The target was a gene transfer agent family protein from Bacillaceae.

Target sequence: MAKTVLIDADKARNLKFSSNQMIELEDQLGRSVMALDEGMRFADLRTMIHVGLRWEDKDLTLEQTGDIMDAVIEKHGFEELSKKVGEAVRFAFGGKAQPPSKN

Starting minibinder sequence: SREKYRKKYLDQIKEIVARSIGDDKKFLREFEKFAKNAKKELKREGFSKAERQQFKYEMFEELLGFMLEGNLSSEVWKEASKILKKVFKN

Computed backbone of the complex, before any changes:
Amino acid sequence: MAKTVLIDADKARNLKFSSNQMIELEDQLGRSVMALDEGMRFADLRTMIHVGLRWEDKDLTLEQTGDIMDAVIEKHGFEELSKKVGEAVRFAFGGKAQPPSKN
Amino acid sequence: SREKYRKKYLDQIKEIVARSIGDDKKFLREFEKFAKNAKKELKREGFSKAERQQFKYEMFEELLGFMLEGNLSSEVWKEASKILKKVFKN
Repeated sequence: MAKTVLIDADKARNLKFSSNQMIELEDQLGRSVMALDEGMRFADLRTMIHVGLRWEDKDLTLEQTGDIMDAVIEKHGFEELSKKVGEAVRFAFGGKAQPPSKN
Repeated sequence: SREKYRKKYLDQIKEIVARSIGDDKKFLREFEKFAKNAKKELKREGFSKAERQQFKYEMFEELLGFMLEGNLSSEVWKEASKILKKVFKN
């Protein structure tokens, strides 16, 4: 079972990435996760956070995720937000690794 | 077992990050040596190309996590990703 990372946003929320979230992440990104090294945009980060929060809040929209990011940034700063996301990504190893992308 | 190698490699990446703090050139040199050795070991142990690609994805995810945490600059992360893709191309 993948561990969660607590985010102090509009309320306490828990980021989680497991096999299902990583699969959904590639679907929502519209490109391989391996392609993020070409440049990560703010929208990519929002998509990651959205995927990571939906297990706890199924009806969460991307717009609401942007508002959550704003709340965290105002309260704690962007570096803290990025740190929390990075911690959650590293915990994804408790879930299954992503299937290979189509060549 | 696959899980034994997975745990070992992710721990080794963590150790390289930790001992290379503040020295990007050292990190990239040590990471490349690690990646080459890991690929050789996986081939020697009989892992298929598809199985080795799965290890590559897991290593990439670990690097991404370190970069987002602020433990690797985005520039170093991009270079490490290039090394990883090159080493595991075959």

Every structure and binding effect described here came from computational prediction, and none was measured.

The first candidate carried p.Arg6Trp/p.Trp77Tyr. In the starting binder, Arg6 on helix 1 lay against target Phe93 and hydrogen-bonded to its backbone, while Trp77 on helix 4 rested on target Leu36 and Asp37. The pair was predicted to be damaging. No reliable bound arrangement emerged, and neither mutation could be blamed individually. The starting design remained the template, the best design so far and the basis for the next candidate.

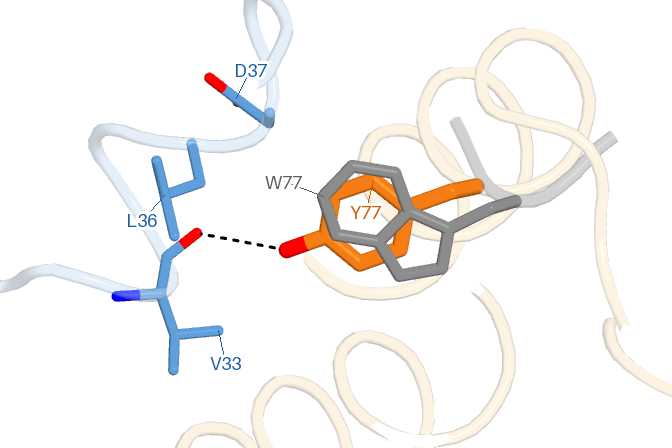
The p.Trp77Tyr site, with the old side chain in gray, the new one in orange, and target Val33, Leu36 and Asp37 in blue. These views use one predicted model apiece and draw its polar contacts as dashes; a bond that most other predictions lack is treated as absent in the text.

The mutation p.Ser74Gln lengthened a helix 4 residue that had no consistent contact with the target. It was predicted to be tolerated, and the template stayed as it was. Gln74 grazed target Met40, and binder Tyr57 picked up a hydrogen bond to target Glu26, but these additions apparently counted for little.

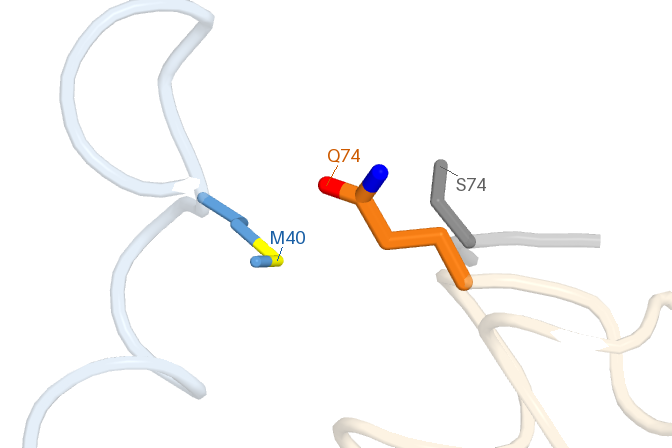
The p.Ser74Gln site beside target Met40.

Two aromatic residues of helix 3 changed in p.Tyr57Leu/p.Phe66Arg. Tyr57 had leaned on target Met34, and Phe66 on target Arg90. The prediction was severely damaging, and both mutations were dropped. The binder could not be placed with confidence. An arginine facing target Arg90 may have introduced repulsion, although its effect could not be separated from the loss of the tyrosine.

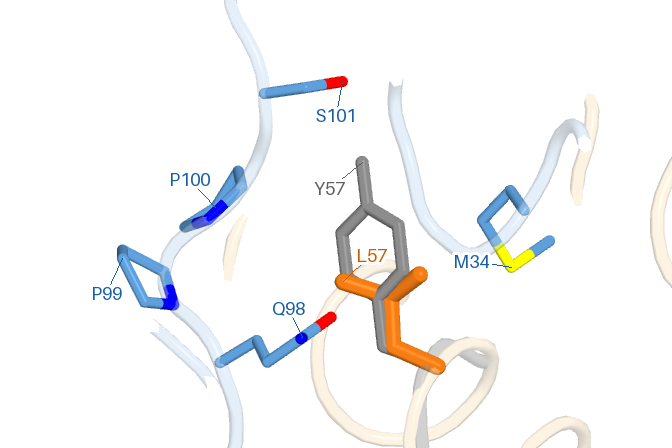
The p.Tyr57Leu site, overlaid on the template's pose, with target Met34, Gln98 and Pro99.

In p.Lys14Gln, a neutral amide replaced a helix 1 lysine whose positive charge sat close to target Arg90. This was predicted to be advantageous, and the candidate became the template. Gln14 formed a hydrogen bond with that arginine. The benefit could have come from the new bond, from relief of charge repulsion, or from both.

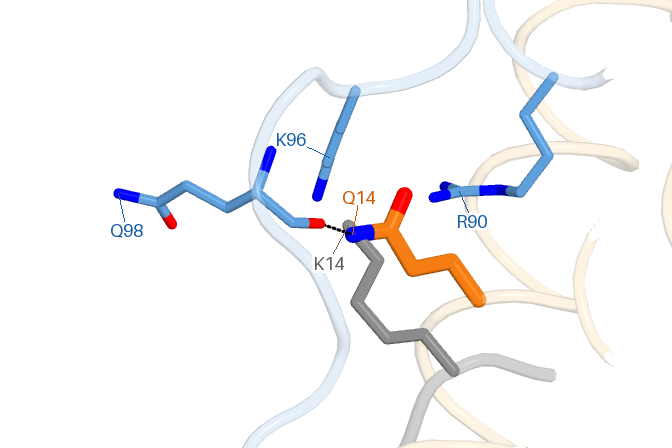
The p.Lys14Gln site with target Arg90, Lys96 and Gln98.

Next, p.Gln14Glu put an acid in place of the glutamine that hydrogen-bonded to target Arg90. The exchange was modelled as tolerated, and Gln14 was retained. Glu14 made a salt bridge with the arginine, yet this brought no clear gain, perhaps because an exposed ion pair must compete with water.

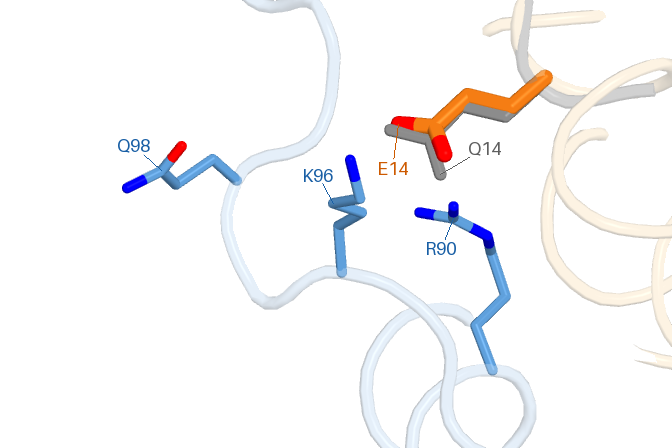
Target Arg90, Lys96 and Gln98 around p.Gln14Glu.

With p.Gln14Ala, the same side chain was cut back to a methyl group, removing the amide that reached target Arg90. Predicted binding was essentially unchanged, and the template kept its glutamine. Ala14 had no lasting contact with the target. Since alanine, glutamate and glutamine fared alike, the earlier gain probably came from removing the lysine's positive charge.

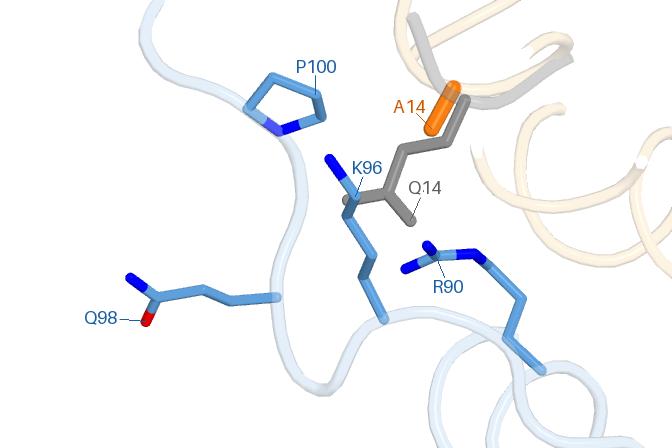
The p.Gln14Ala site with target Arg90, Lys96, Gln98 and Pro100.

The mutation p.Glu61Asp shortened a helix 3 residue that lay against target Met22 and Phe93. It was predicted to be highly damaging and was discarded. The modelling gave no dependable complex to inspect. One plausible reading was that aspartate offered less nonpolar surface to these hydrophobic residues while holding its charge closer to them.

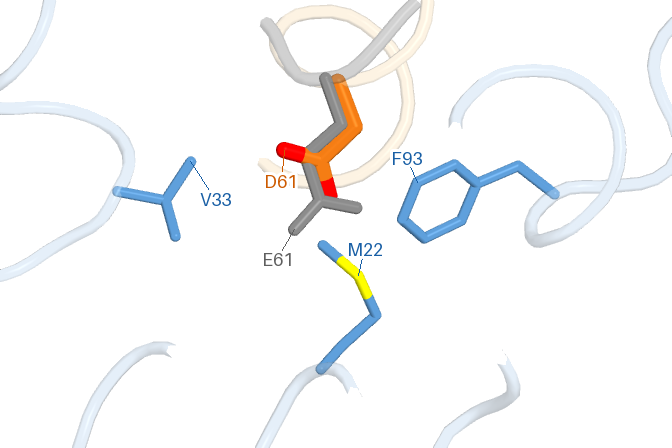
The p.Glu61Asp site among target Met22, Val33 and Phe93.

One turn along helix 3, p.Leu64Tyr replaced a leucine in light contact with target Val33, Leu36, Met40 and Met48. The predicted effect was severely damaging, so Leu64 stayed. No convincing binding mode was found. The leucine's contacts had been faint, but its neighbors outlined a hydrophobic hollow that probably could not accommodate a larger ring bearing a hydroxyl.

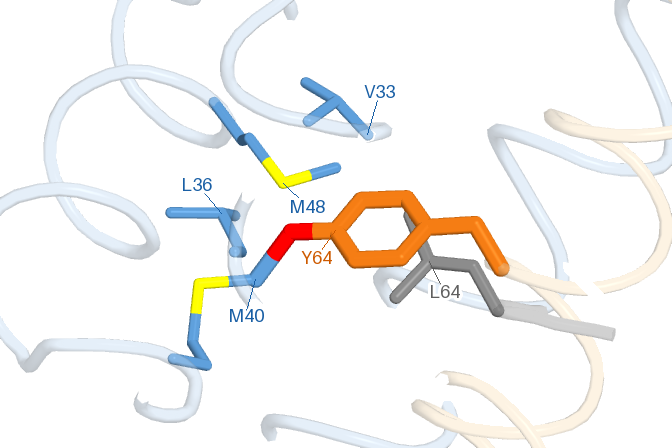
Target Val33, Leu36, Met40 and Met48 around p.Leu64Tyr.

Another candidate combined p.Glu62Leu/p.Lys85Arg. Glu62 on helix 3 had formed a salt bridge with target Arg90. Lys85 on helix 4 had paired with target Asp37, touched target Met34 and hydrogen-bonded to that methionine's backbone. Together the mutations were predicted to be tolerated, and neither was adopted. Arg85 reproduced the lysine's interactions, while binder Leu62 and Glu69 settled against target Arg90. The hydrogen bonds from binder Arg6 and Gln14 were lost, so added packing may have offset the missing polar interactions.

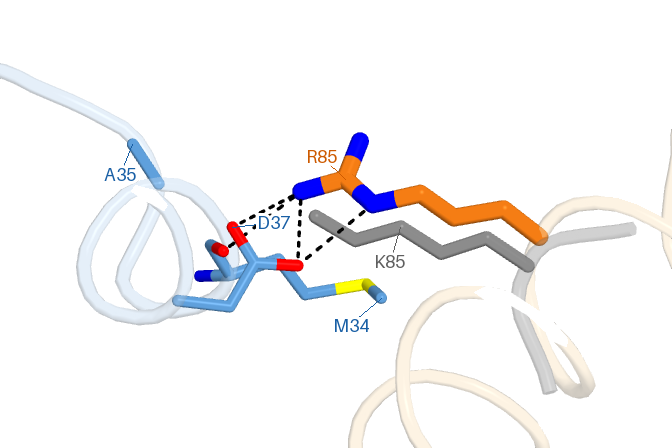
The p.Lys85Arg site with target Met34, Ala35 and Asp37.

In p.Tyr57His, a smaller ring replaced the helix 3 tyrosine resting on target Met34. The candidate came out as neutral in the prediction and did not displace the template. His57 still lay against the methionine, suggesting that either ring could supply this contact.

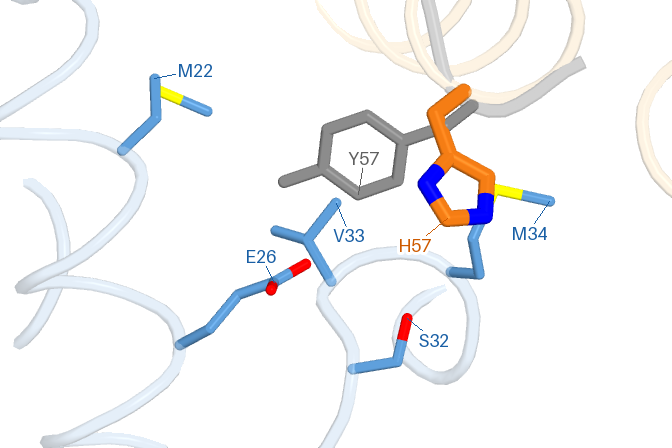
The p.Tyr57His site with target Glu26, Val33 and Met34.

Both side chains became smaller in p.Glu69Asp/p.Trp77Phe. Glu69 on helix 3 had lain over target Gly86 and Glu87 and formed a salt bridge with target Arg90, while Trp77 had covered target Leu36 and Asp37. The combination was predicted to be tolerated and was not carried forward. Asp69 kept the salt bridge, now lying against target Lys83 and Gly86, and Phe77 touched only target Asp37. Binder Gln14 lost its hydrogen bond. The preserved charge pairing may have helped the interface absorb these shifts.

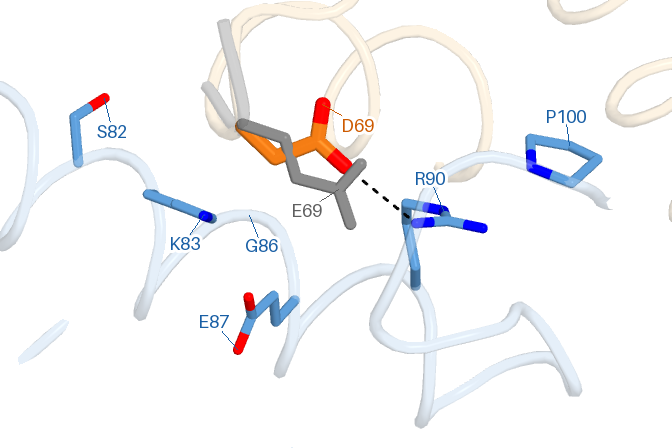
The p.Glu69Asp site with target Lys83, Gly86, Glu87 and Arg90.

The mutation p.Phe66Val removed the helix 3 ring that rested on target Arg90. It was predicted to be damaging, and Phe66 was kept. Val66 only just reached the arginine. An aromatic ring offers a broad face to an arginine side chain, and the short, branched valine probably could not replace that surface.

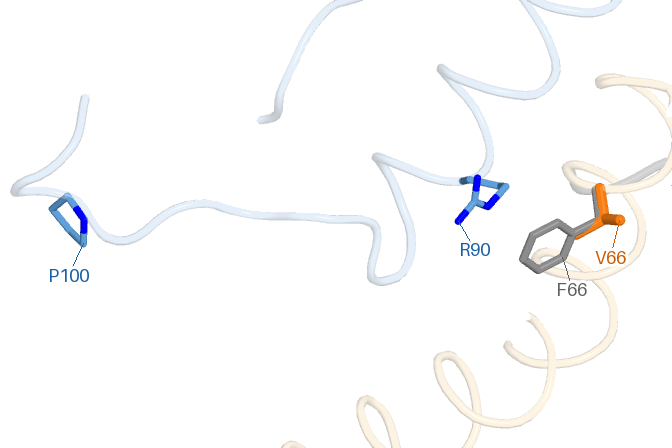
Target Arg90 and Pro100 beside p.Phe66Val.

With p.Glu58Leu, a hydrophobic residue replaced a helix 3 glutamate lying against target Phe93. Modelling rated it as tolerated, leaving the template unchanged. Leu58 met the same ring, so the glutamate's methylene groups may already have supplied the useful part of the contact.

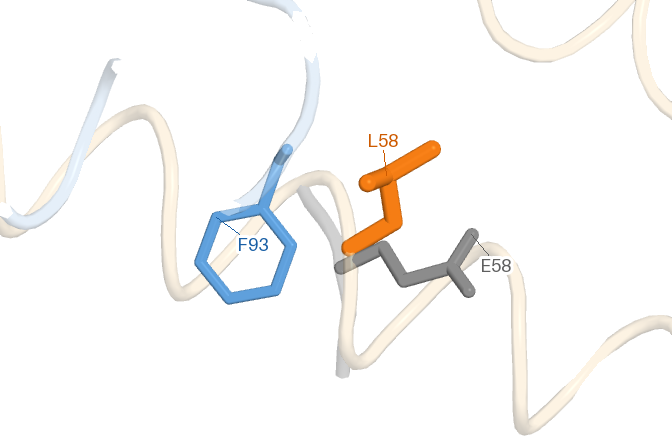
The p.Glu58Leu site next to target Phe93.

The candidate p.Leu68Val shortened a helix 3 side chain nestled against target Met40 and Gly86. The backbone of Leu68 had also hydrogen-bonded to target Ser82 and to the backbone of target Lys83. A severely damaging effect was predicted, and the mutation was set aside. The bound position became uncertain. Valine probably lacked the reach to fill the site, and its branching near the backbone may have disturbed the helix and its hydrogen bonds.

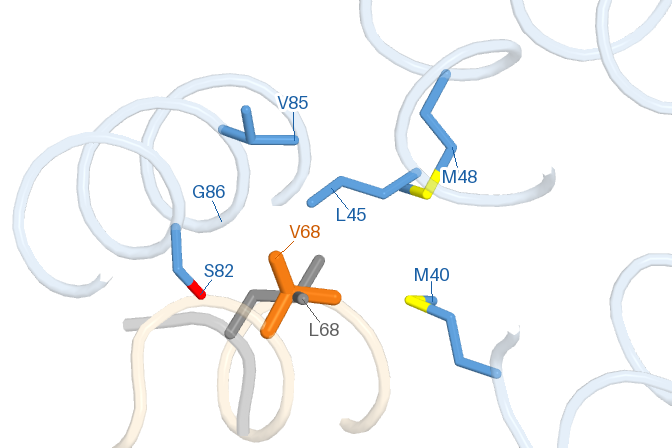
The p.Leu68Val site with target Met40, Leu45, Met48, Ser82, Val85 and Gly86.

At the same position, p.Leu68Asp put a carboxylate where leucine had met target Met40 and Gly86. This too was predicted to be highly damaging, and Leu68 remained. Again there was no trustworthy complex. Burying a charge among nonpolar groups would be costly, and the two substitutions together suggested that both the length and the hydrophobicity of leucine mattered.

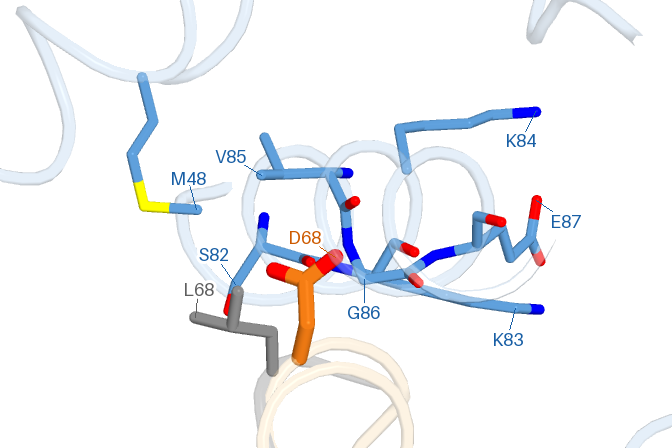
The p.Leu68Asp site, overlaid on the template's pose, with target Met48, Ser82, Val85 and Gly86.

In p.Trp77Leu, an aliphatic side chain replaced the helix 4 indole that covered target Leu36 and Asp37. The prediction was advantageous, and this candidate became the template, carrying Gln14 with it. Leu77 made no persistent target contact. Binder Leu84 now rested on target Met34, while binder Lys85 lost its hydrogen bond to that residue's backbone. Removing the bulky ring may have let helix 4 sit more comfortably, but the contacts alone did not explain the gain.

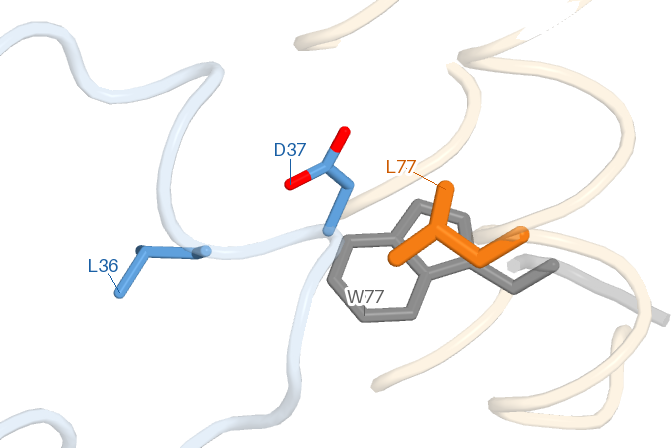
The p.Trp77Leu site with target Leu36 and Asp37.

The pair p.Arg6Leu/p.Glu61Val replaced two charged residues with hydrophobic ones. Arg6 had touched target Phe93 and hydrogen-bonded to its backbone. Glu61 had lain against target Met22 and Phe93, with its charge near target Glu26. The candidate was predicted to be strongly advantageous and became the template. Val61 kept both nonpolar contacts, whereas Leu6 only brushed target Phe93. Binder Asp11 gained a salt bridge with target Lys96, and binder Tyr57 left target Met34 to lie against and hydrogen-bond with target Glu26. Binder Leu84 also lost contact with that methionine. Removing an acid from a hydrophobic patch beside another acid was a likely contributor, consistent with the aspartate result, but neither mutation was tested alone.

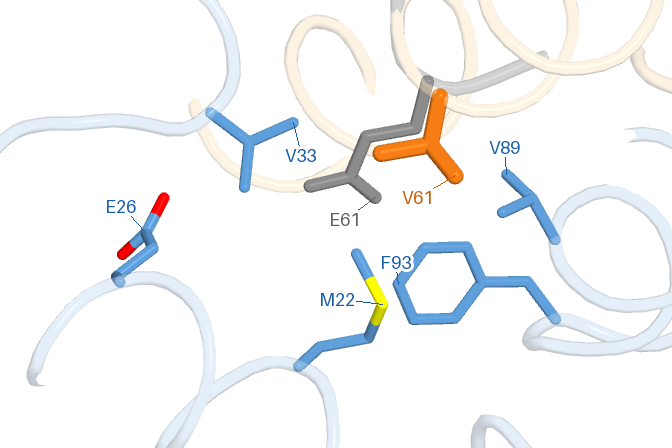
The p.Glu61Val site with target Met22, Glu26, Val33, Val89 and Phe93.

That candidate ranked best overall and was predicted to bind far better than the starting design. It carried p.Arg6Leu/p.Lys14Gln/p.Glu61Val/p.Trp77Leu.

Final sequence: SREKYLKKYLDQIQEIVARSIGDDKKFLREFEKFAKNAKKELKREGFSKAERQQFKYEMFVELLGFMLEGNLSSEVLKEASKILKKVFKN

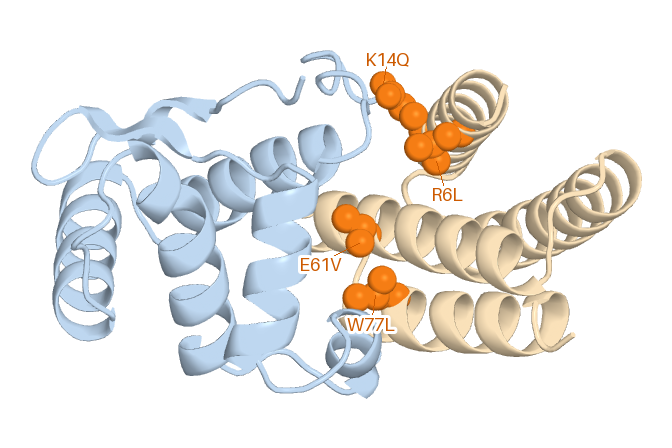
The final complex, with the target in pale blue, the binder in pale orange, and side chains that differ from the start as orange spheres.

Overall, the predictions favored a binder whose helix 3 presented well-fitted hydrophobic side chains to the target. Leucine was preferred at positions 64 and 68, near target Met40 and Met48, and an aromatic ring at 66 against target Arg90. Valine at 61, facing target Met22 and Phe93, was favored in combination with leucine at 6. Binder Phe60 also lay across target Val33, Met34 and Asp37, although it was never varied.

Around this core, the best model paired binder Glu62 and Glu69 with target Arg90, binder Ser81 and Lys85 with target Asp37, and binder Lys78 with target Glu38. Position 14 accepted glutamine, glutamate or alanine, position 57 tyrosine or histidine, and position 58 glutamate or leucine, while leucine outranked tryptophan at 77. The predictions argued against a positive charge near target Arg90, an acid at binder position 61 (especially aspartate), a bulky ring at 64, a small side chain at 66, and a shorter or charged one at 68.